Designing an antibody against a MORN repeat variant

The surface this antibody covers on its target, a MORN repeat variant from Pseudomonadota, is built from strands and their connecting loops. One part is rich in aromatic side chains, while the neighbouring part mixes lysines, arginines and glutamates with a few nonpolar residues. Every structure and binding effect described here is computed rather than measured.

The target sequence is: MQGKTRYANGQPVFRQEDELLTYYFKTGLKKAQGRSVAGVMQGEWLFWRETGELWQIGHFRDGVKHGDWLRLARDGSVEKRETFAEGKAVRGAAP

The starting antibody Fv is: VH: QVQLVQSGAEVKKPGASVKVSCKGSGYEESIDPVHWVRQAPGQRLEWIGEINPFFGIARYNQKFKGRVTLTVDISASTAYMELSSLRSEDTAVYYCARIDEITYSIEIWGQGTLVTVSS VL: DVVMTQSPLSLPVTPGEPASISCRSSQSLLNSTGENDLNWYLQKPGQSPQLLIYGASYRASGVPDRFSGSGSGTDFTLKISRVEAEDVGVYYCMQDRTRLLTFGQGTKVEIK

Folding the sequences together gives this model.
């Protein structure tokens, strides 16, 4: 993992506790959180806007987008839903 | 349509470093990577690596391991590629690129930055 | 590394005639949903690459109907039903099935 571990104000950019990896905004609010094993994101991940409301809920498998991904409006309603397999949006059957 | 605007051409001596910038938009709102690709004169396109602007995590083509560093300045909406210990065979046009949210394939390309390495 | 092999490497064409370019990968590009992670690009002289086809057979936005892609697994084809003067340039296939993206050698299409 490259990059700084702290913002200029001393706030941690991320914190790893066992398999739980949490990223923060410089304000200290959670930015993203989910499971990371040996630097590889797995399973459900949550993403927040800097103002604190949930922004996206998605999944990773072996570090790439996988499964359902929801983008939420600031009021919590679903703006967009997509399904991914191996980092690509799932399309229909072959043409 | 997102546009990617790259820094201008560079002329460098062997052993030097070069840092190419790639200004875009929405990096703070994207969890998809910015890619870097190069093309030496008369050669095929070659993938250098990618950096996730949201997480700041980079992955590299092993060919460039130890010589390339990818970074992103979120507040400036700019990605950077730095290549060190330059050799004449590093003379190439360097591109940044991003996926499109419809295709989820690399589709949005910067205009390219020519880096010339000569003594 | 997935090796991408194109043929022909040079393709002189007469405007109005069809053109066909082959791309072979050293391993299957078929993913778990039945899609192929194979893309086609055109690089016109002096320009950045332009996506033509993604997922082996889907045309990118704004790409004319004369371009079509086909194939599955390891063998893929790009067809231009009637070549126009604006179609000159180098065509590349690219696989994004693996985390190390790789391109073919390119096929230079030019008007004879």
């Amino acid at each position: 993992m490259q990059g700084k571990t702290r913002y200029a104000n001393g706030q941690p950019v991320f914190r790893q506790e066992d398999e739980l990896l949490t990223y923060y905004f410089k304000t200290g609010l959670k930015k993203a959180q989910g499971r990371s094993v040996a630097g590889v994101m797995q399973g459900e991940w949550l993403f927040w806007r800097e103002t604190g409301e949930l922004w996206q809920i998605g999944h990773f498998r072996d570090g790439v987008k996988h499964g359902d991904w929801l983008r939420l409006a600031r009021d919590g309603s679903v703006e967009k839903r997509e399904t991914f397999a191996e980092g690509k949006a799932v399309r229909g059957a072959a043409p | 349509q997102v546009q990617l605007v790259q820094s201008g051409a560079e002329v460098k001596k062997p052993g030097a470093s070069v840092k190419v910038s790639c200004k875009g938009s929405g990096y703070e709102e994207s969890i998809d990577p910015v890619h870097w690709v190069r093309q030496a004169p008369g050669q095929r396109l070659e993938w250098i690596g990618e950096i996730n602007p949201f997480f700041g995590i980079a992955r590299y083509n092993q060919k460039f391991k130890g010589r390339v560093t990818l970074t992103v300045d979120i507040s400036a909406s700019t990605a950077y590629m730095e290549l060190s210990s330059l050799r004449s065979e590093d003379t190439a046009v360097y591109y940044c690129a991003r996926i499109d949210e419809i295709t989820y394939s690399i589709e949005i390309w910067g205009q390219g930055t020519l880096v010339t390495v000569s003594s | 590394d997935v090796v991408m092999t194109q043929s022909p490497l040079s393709l002189p064409v007469t405007p109005g005639e069809p053109a066909s370019i082959s791309c072979r990968s050293s391993q299957s590009l078929l993913n778990s949903t039945g899609e192929n992670d194979l893309n086609w690009y055109l690089q016109k002289p002096g320009q950045s690459p332009q996506l033509l086809i993604y997922g082996a057979s889907y045309r990118a936005s704004g790409v004319p109907d004369r371009f079509s892609g086909s194939g599955s697994g390891t063998d893929f084809t790009l067809k231009i039903s009637r070549v126009e003067a604006e179609d000159v340039g180098v065509y590349y296939c690219m696989q994004d099935r693996t985390r190390l993206l790789t391109f073919g050698q390119g096929t230079k299409v030019e008007i004879k």

HC and LC mark the antibody's heavy and light chains, each numbered sequentially, and residues without either mark belong to the target. At the start, HC Ile31, HC Phe54 and HC Phe55 cover the aromatic patch around Phe47, and HC Tyr104 lies against Glu82, Phe84 and Ala89. Salt bridges join HC Asp32 to Lys65, HC Glu101 to Arg71 and Lys80, LC Asp96 to Lys88, and LC Arg97 to Glu86. Each candidate is made from the running best, initially this design.

Does HC A58P strengthen, weaken or preserve binding? It preserves it, by this prediction. In CDR-H2, the alanine only grazes Gln2, and the proline only grazes Met1. The position seems too peripheral to matter much, even though LC Asp96 gains packing against Lys88. The edit is not kept.

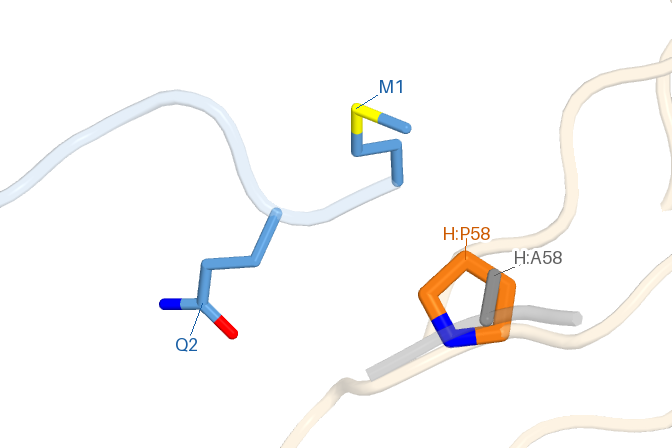
HC A58P is shown with the old side chain in gray, the new one in orange, and target Met1 and Gln2 in blue. Throughout, dashed lines are the polar contacts of just the one model drawn; a bond that most other predictions lack is treated as absent in the text.

How does HC G56K compare with the running best? It is predicted to roughly match it. The glycine brushes Gln2, and the lysine makes only glancing contact with Met1 and Gln2. Elsewhere, Trp55 trades its contacts with HC Ile31 and HC Phe54 for one with HC Glu29, and HC Phe54 loses its backbone hydrogen bond to Lys31. These shifts bring no clear advantage, and glycine stays.

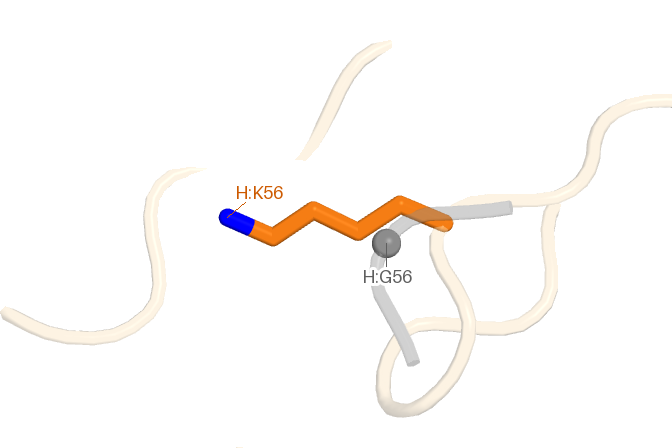
HC G56K is shown with no target residue close enough to draw.

Could HC F54R weaken the interaction? Yes, it is predicted to. The CDR-H2 phenylalanine rests against Lys31, Ala32, Phe47 and Trp55. Arginine hydrogen bonds to the backbone of Lys31 and Trp48, but gives up Ala32 and Phe47 and brings a positive charge close to Lys31. HC Ile31 also loses Trp55. The new bonds apparently cannot repay the lost packing and the repulsion, so phenylalanine stays.

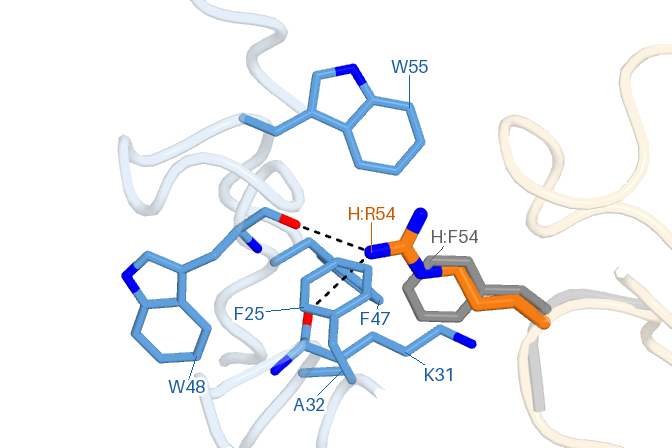
HC F54R is shown among target Phe25, Lys31, Ala32, Phe47, Trp48 and Trp55.

Is LC D37Y harmful or helpful to the complex? Neither, as modelled. The CDR-L1 aspartate hardly reaches Lys88, whereas tyrosine lies against it and hydrogen bonds to the backbone of Ala85. LC Glu35 also gains a bond to the backbone of Arg91. Added contacts do not always make a better design, and this candidate is set aside.

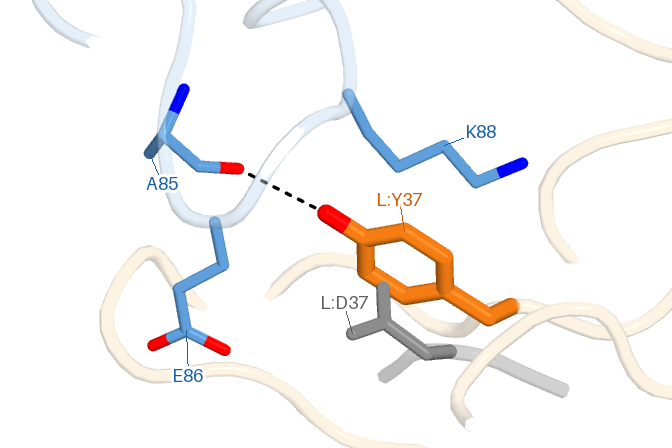
LC D37Y is shown beside target Ala85, Glu86 and Lys88.

Would you expect HC Y104E to strengthen, weaken or preserve binding? It weakens it, by this prediction. The CDR-H3 tyrosine hydrogen bonds to Glu82 and packs against it. Glutamate still touches Phe84 and Ala89 and makes a backbone hydrogen bond to Lys88, but it confronts Glu82 with a like charge, a plausible cause of the decline. HC Ile31 and HC Phe54 also lose contact with Trp55. Tyrosine is retained.

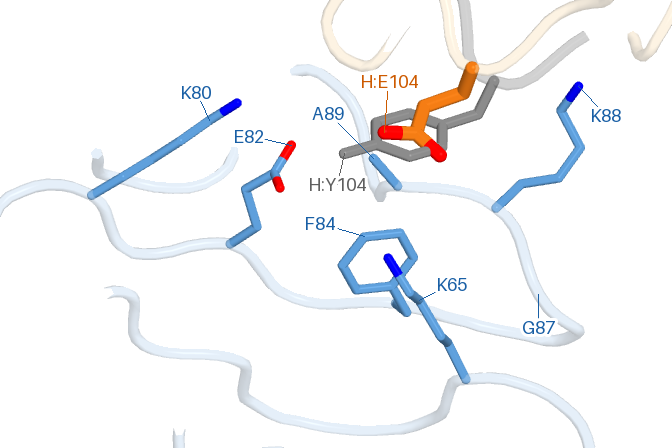
HC Y104E is shown with target residues including Glu82, Phe84, Lys88 and Ala89.

How does HC D100T fare against the running best? It is predicted to outperform it. Neither residue at this CDR-H3 position has a lasting contact with the target, and HC Phe54 loses its backbone bond to Lys31, so the contacts do not explain the gain. Removing the charge might suit the loop itself, but that is conjecture. The edit is carried forward.

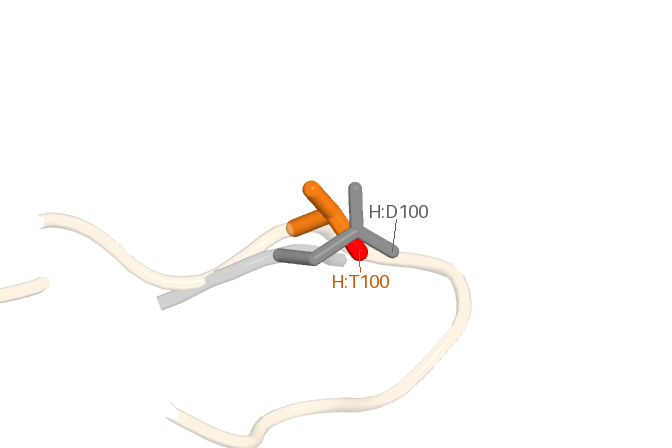
HC D100T is shown with no target residue near enough to appear.

Could HC D32Y loosen the hold on the target? Yes, weaker binding is predicted. The CDR-H1 aspartate pairs with Lys65, and tyrosine exchanges that salt bridge for a hydrogen bond to Glu82. Among other shifts, HC Ile31 loses Phe47, HC Phe55 loses Trp45, and HC Glu101 comes near the like charge of Glu82. Both the missing charge and the added bulk may contribute. The edit is dropped.

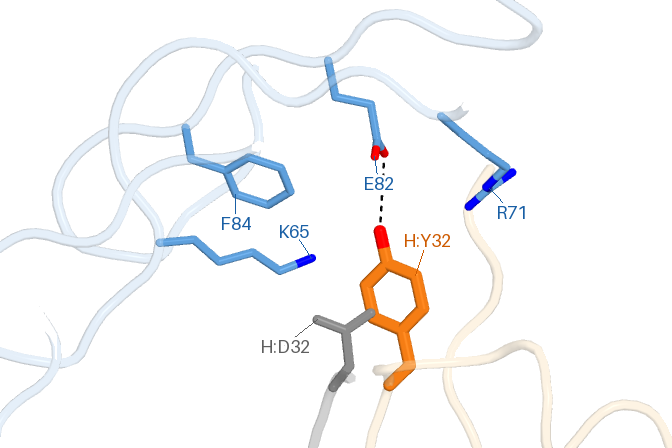
HC D32Y is shown with target Lys65, Arg71, Glu82 and Phe84.

Does LC D37N harm or help the complex? It helps, according to the prediction. In the running best the aspartate lies against Lys88, while asparagine only skims it. The backbone bond from HC Thr103 to Arg91 and the contact of LC Thr33 with Val90 both disappear. These losses do not account for an improvement, and charge removal alone is a doubtful explanation, since tyrosine brought no gain earlier. Asparagine joins HC Thr100 in the running best.

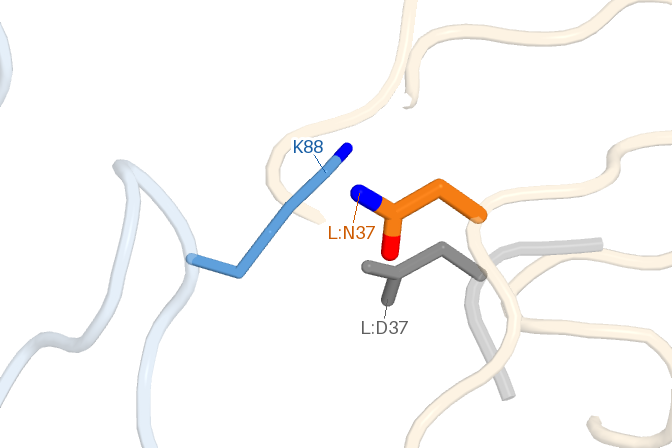
LC D37N is shown next to target Lys88.

What is your estimate for HC D32T: stronger, weaker or unchanged binding? Weaker, as computed. Threonine gives up the salt bridge to Lys65 and finds no stable partner, although HC Thr103 regains its bond to Arg91. With a small neutral residue falling short as well as a large one, the negative charge is probably what matters here. Aspartate stays.

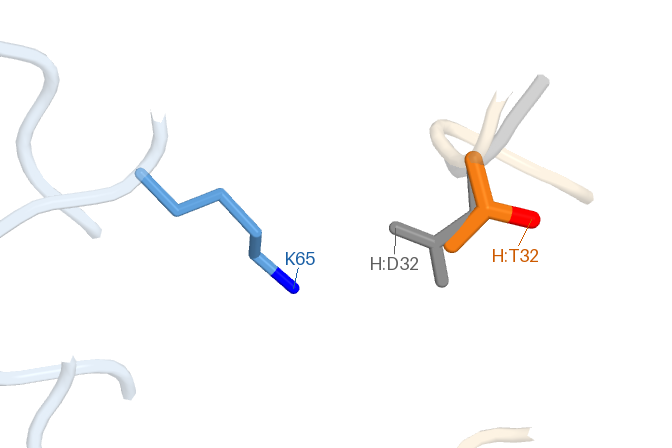
HC D32T is shown next to target Lys65.

How does HC F54Y measure up to the running best? The two are predicted to be about level. Tyrosine keeps the packing against Lys31, Phe47 and Trp55, loses Ala32, and hydrogen bonds to the backbone of Lys31, while LC Asn37 settles against Lys88. Set beside arginine, this suggests that an uncharged aromatic ring is the useful feature and the hydroxyl adds little. The running best is unchanged.

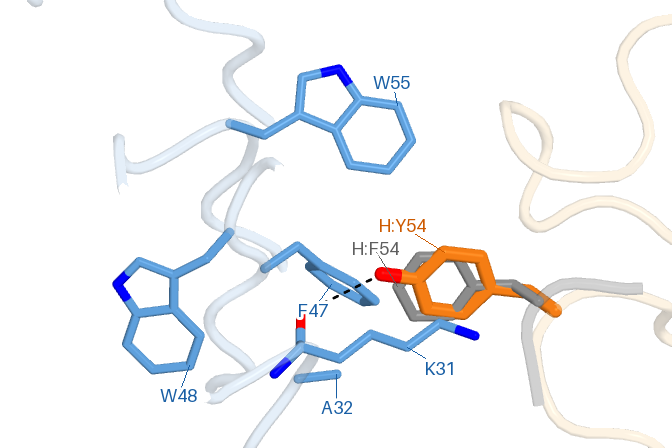
HC F54Y is shown among target Lys31, Ala32, Phe47, Trp48 and Trp55.

Could HC Y104F weaken the interaction? Yes, the prediction is that it does. Phenylalanine preserves the contacts with Phe84 and Ala89 and the backbone bond to Lys88, but without the hydroxyl it neither bonds to Glu82 nor packs against it. LC Ser32 also loses its hydrogen bond to Glu86. Here the hydroxyl does seem to earn its place, and tyrosine remains.

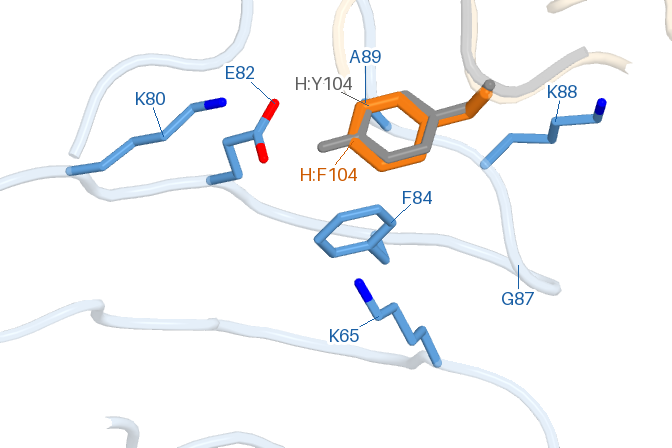
HC Y104F is shown with target residues including Glu82, Phe84, Lys88 and Ala89.

Is HC F55M harmful or helpful? Helpful, as modelled. The CDR-H2 phenylalanine contacts Tyr23, Met41, Trp45 and Phe47. Methionine keeps all but Trp45 and takes over Ala32 from HC Phe54. HC Ile57 now reaches Tyr23, and the hydrogen bond from LC Ser32 to Glu86 becomes a backbone one. A flexible nonpolar chain may fit this patch more comfortably than a rigid ring. The edit is carried forward.

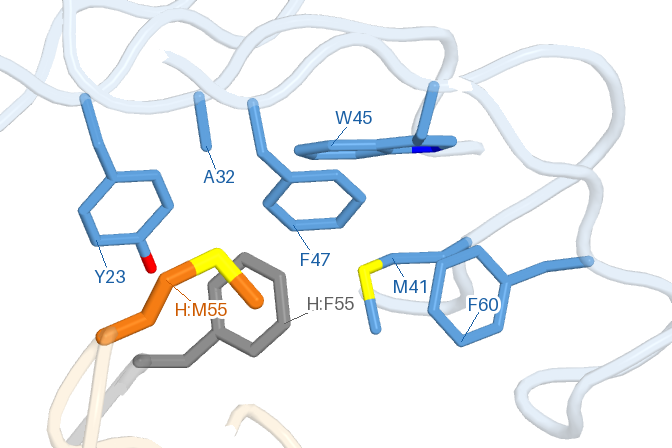
HC F55M is shown among target Tyr23, Ala32, Met41, Trp45, Phe47 and Phe60.

Does HC I31W strengthen, weaken or preserve binding? It weakens it greatly, by this prediction. The CDR-H1 isoleucine nestles among Phe47, Trp55, Lys65 and Trp69. Tryptophan reaches Met41 and Phe60 but abandons Trp55 and Trp69, while HC Met55 loses Met41 and HC Ile57 loses Tyr23. The large ring appears to fit poorly and to disturb its neighbours, so isoleucine is kept.

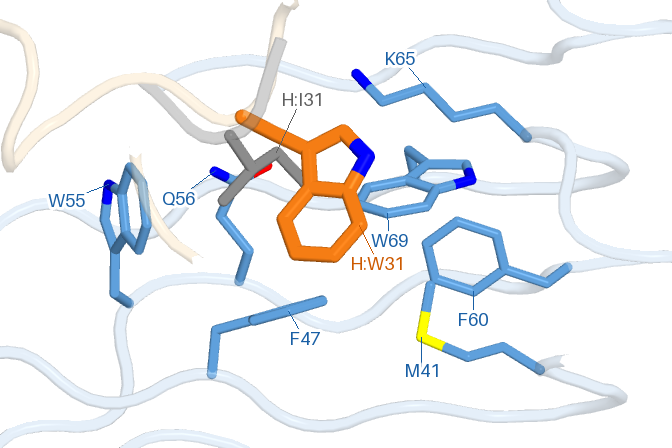
HC I31W is shown with target residues including Met41, Phe47, Trp55, Phe60, Lys65 and Trp69.

Where does HC Y104A stand relative to the running best? It is predicted to fall far below it. Alanine retains the backbone bond to Lys88 but loses the hydrogen bond to Glu82 and the packing against Glu82, Phe84 and Ala89. The drop is larger than with phenylalanine, suggesting that the ring contributes as well as the hydroxyl. The edit is discarded.

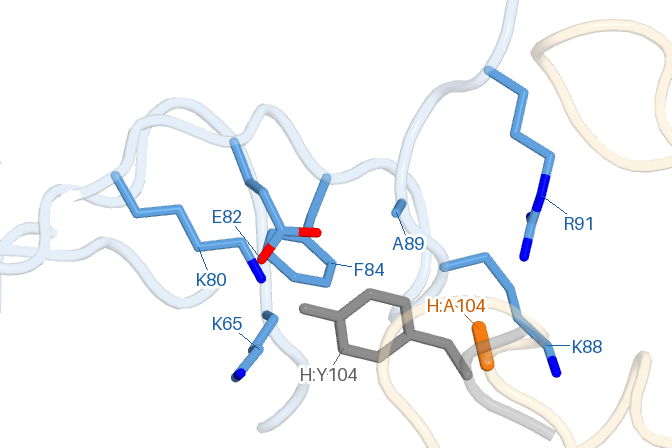
HC Y104A is shown with target residues including Glu82, Phe84, Lys88 and Ala89.

Could HC Y104E, made on the current running best, weaken the interaction? Yes, and the predicted loss is large. Glutamate again puts a negative charge beside Glu82. It keeps the backbone bond to Lys88, touches Ala89 and bonds to that residue's backbone, but this time it also loses Phe84, which may explain the steeper decline. Tyrosine stays.

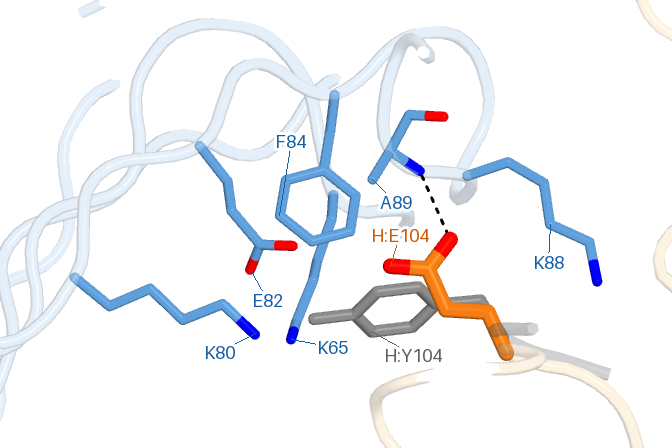
HC Y104E is shown near target Lys65, Lys80, Glu82, Phe84, Lys88 and Ala89.

Is HC D32E harmful or helpful to the complex? Neither, since the predicted effect is roughly neutral. The longer acid keeps the salt bridge to Lys65, while HC Ile31 loses contact with that lysine and LC Asp96 gains packing against Lys88. This supports the inference that charge matters more here than exact length. The edit is not adopted.

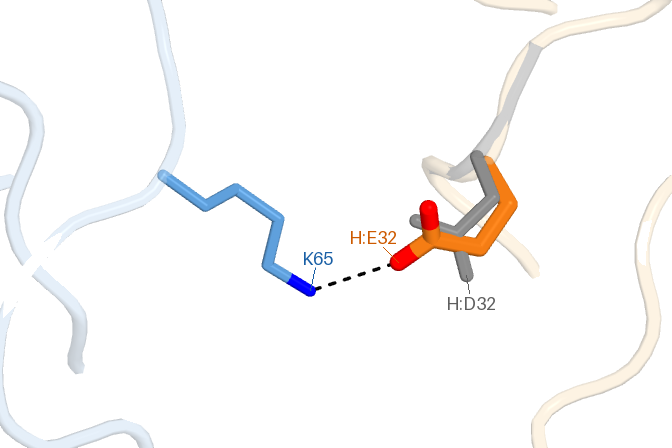
HC D32E is shown next to target Lys65.

The best design overall carries HC F55M/D100T and LC D37N. It is predicted to be far better than the start, and its interface is modelled with confidence.

Its sequence is: VH: QVQLVQSGAEVKKPGASVKVSCKGSGYEESIDPVHWVRQAPGQRLEWIGEINPFMGIARYNQKFKGRVTLTVDISASTAYMELSSLRSEDTAVYYCARITEITYSIEIWGQGTLVTVSS VL: DVVMTQSPLSLPVTPGEPASISCRSSQSLLNSTGENNLNWYLQKPGQSPQLLIYGASYRASGVPDRFSGSGSGTDFTLKISRVEAEDVGVYYCMQDRTRLLTFGQGTKVEIK

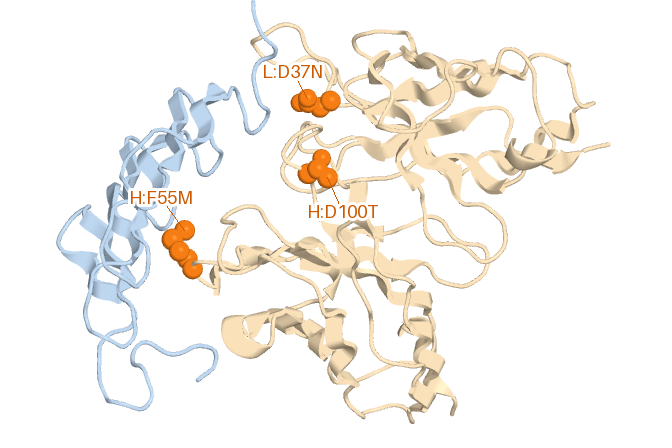
The whole final complex is shown with the target in pale blue, the binder in pale orange, and the side chains that differ from the start as orange spheres.

On this target's aromatic patch, the predictions favor nonpolar side chains of fitting size: isoleucine at HC 31, phenylalanine or tyrosine at HC 54, and methionine at HC 55. Beside the patch they favor an acid at HC 32 to meet Lys65, and tyrosine at HC 104, with its ring against Phe84 and Ala89 and its hydroxyl on Glu82. Threonine at HC 100 and asparagine at LC 37 are also preferred, for reasons the contacts leave open. The final model has salt bridges from HC Glu101, LC Glu35, LC Asp96 and LC Arg97, though no candidate tests their worth.

The predictions argue against tryptophan's bulk at HC 31, a neutral residue at HC 32, and trimming the tyrosine at HC 104. They also disfavor replacing a ring with a charge that matches its target neighbour, as with arginine at HC 54 beside Lys31 or glutamate at HC 104 beside Glu82.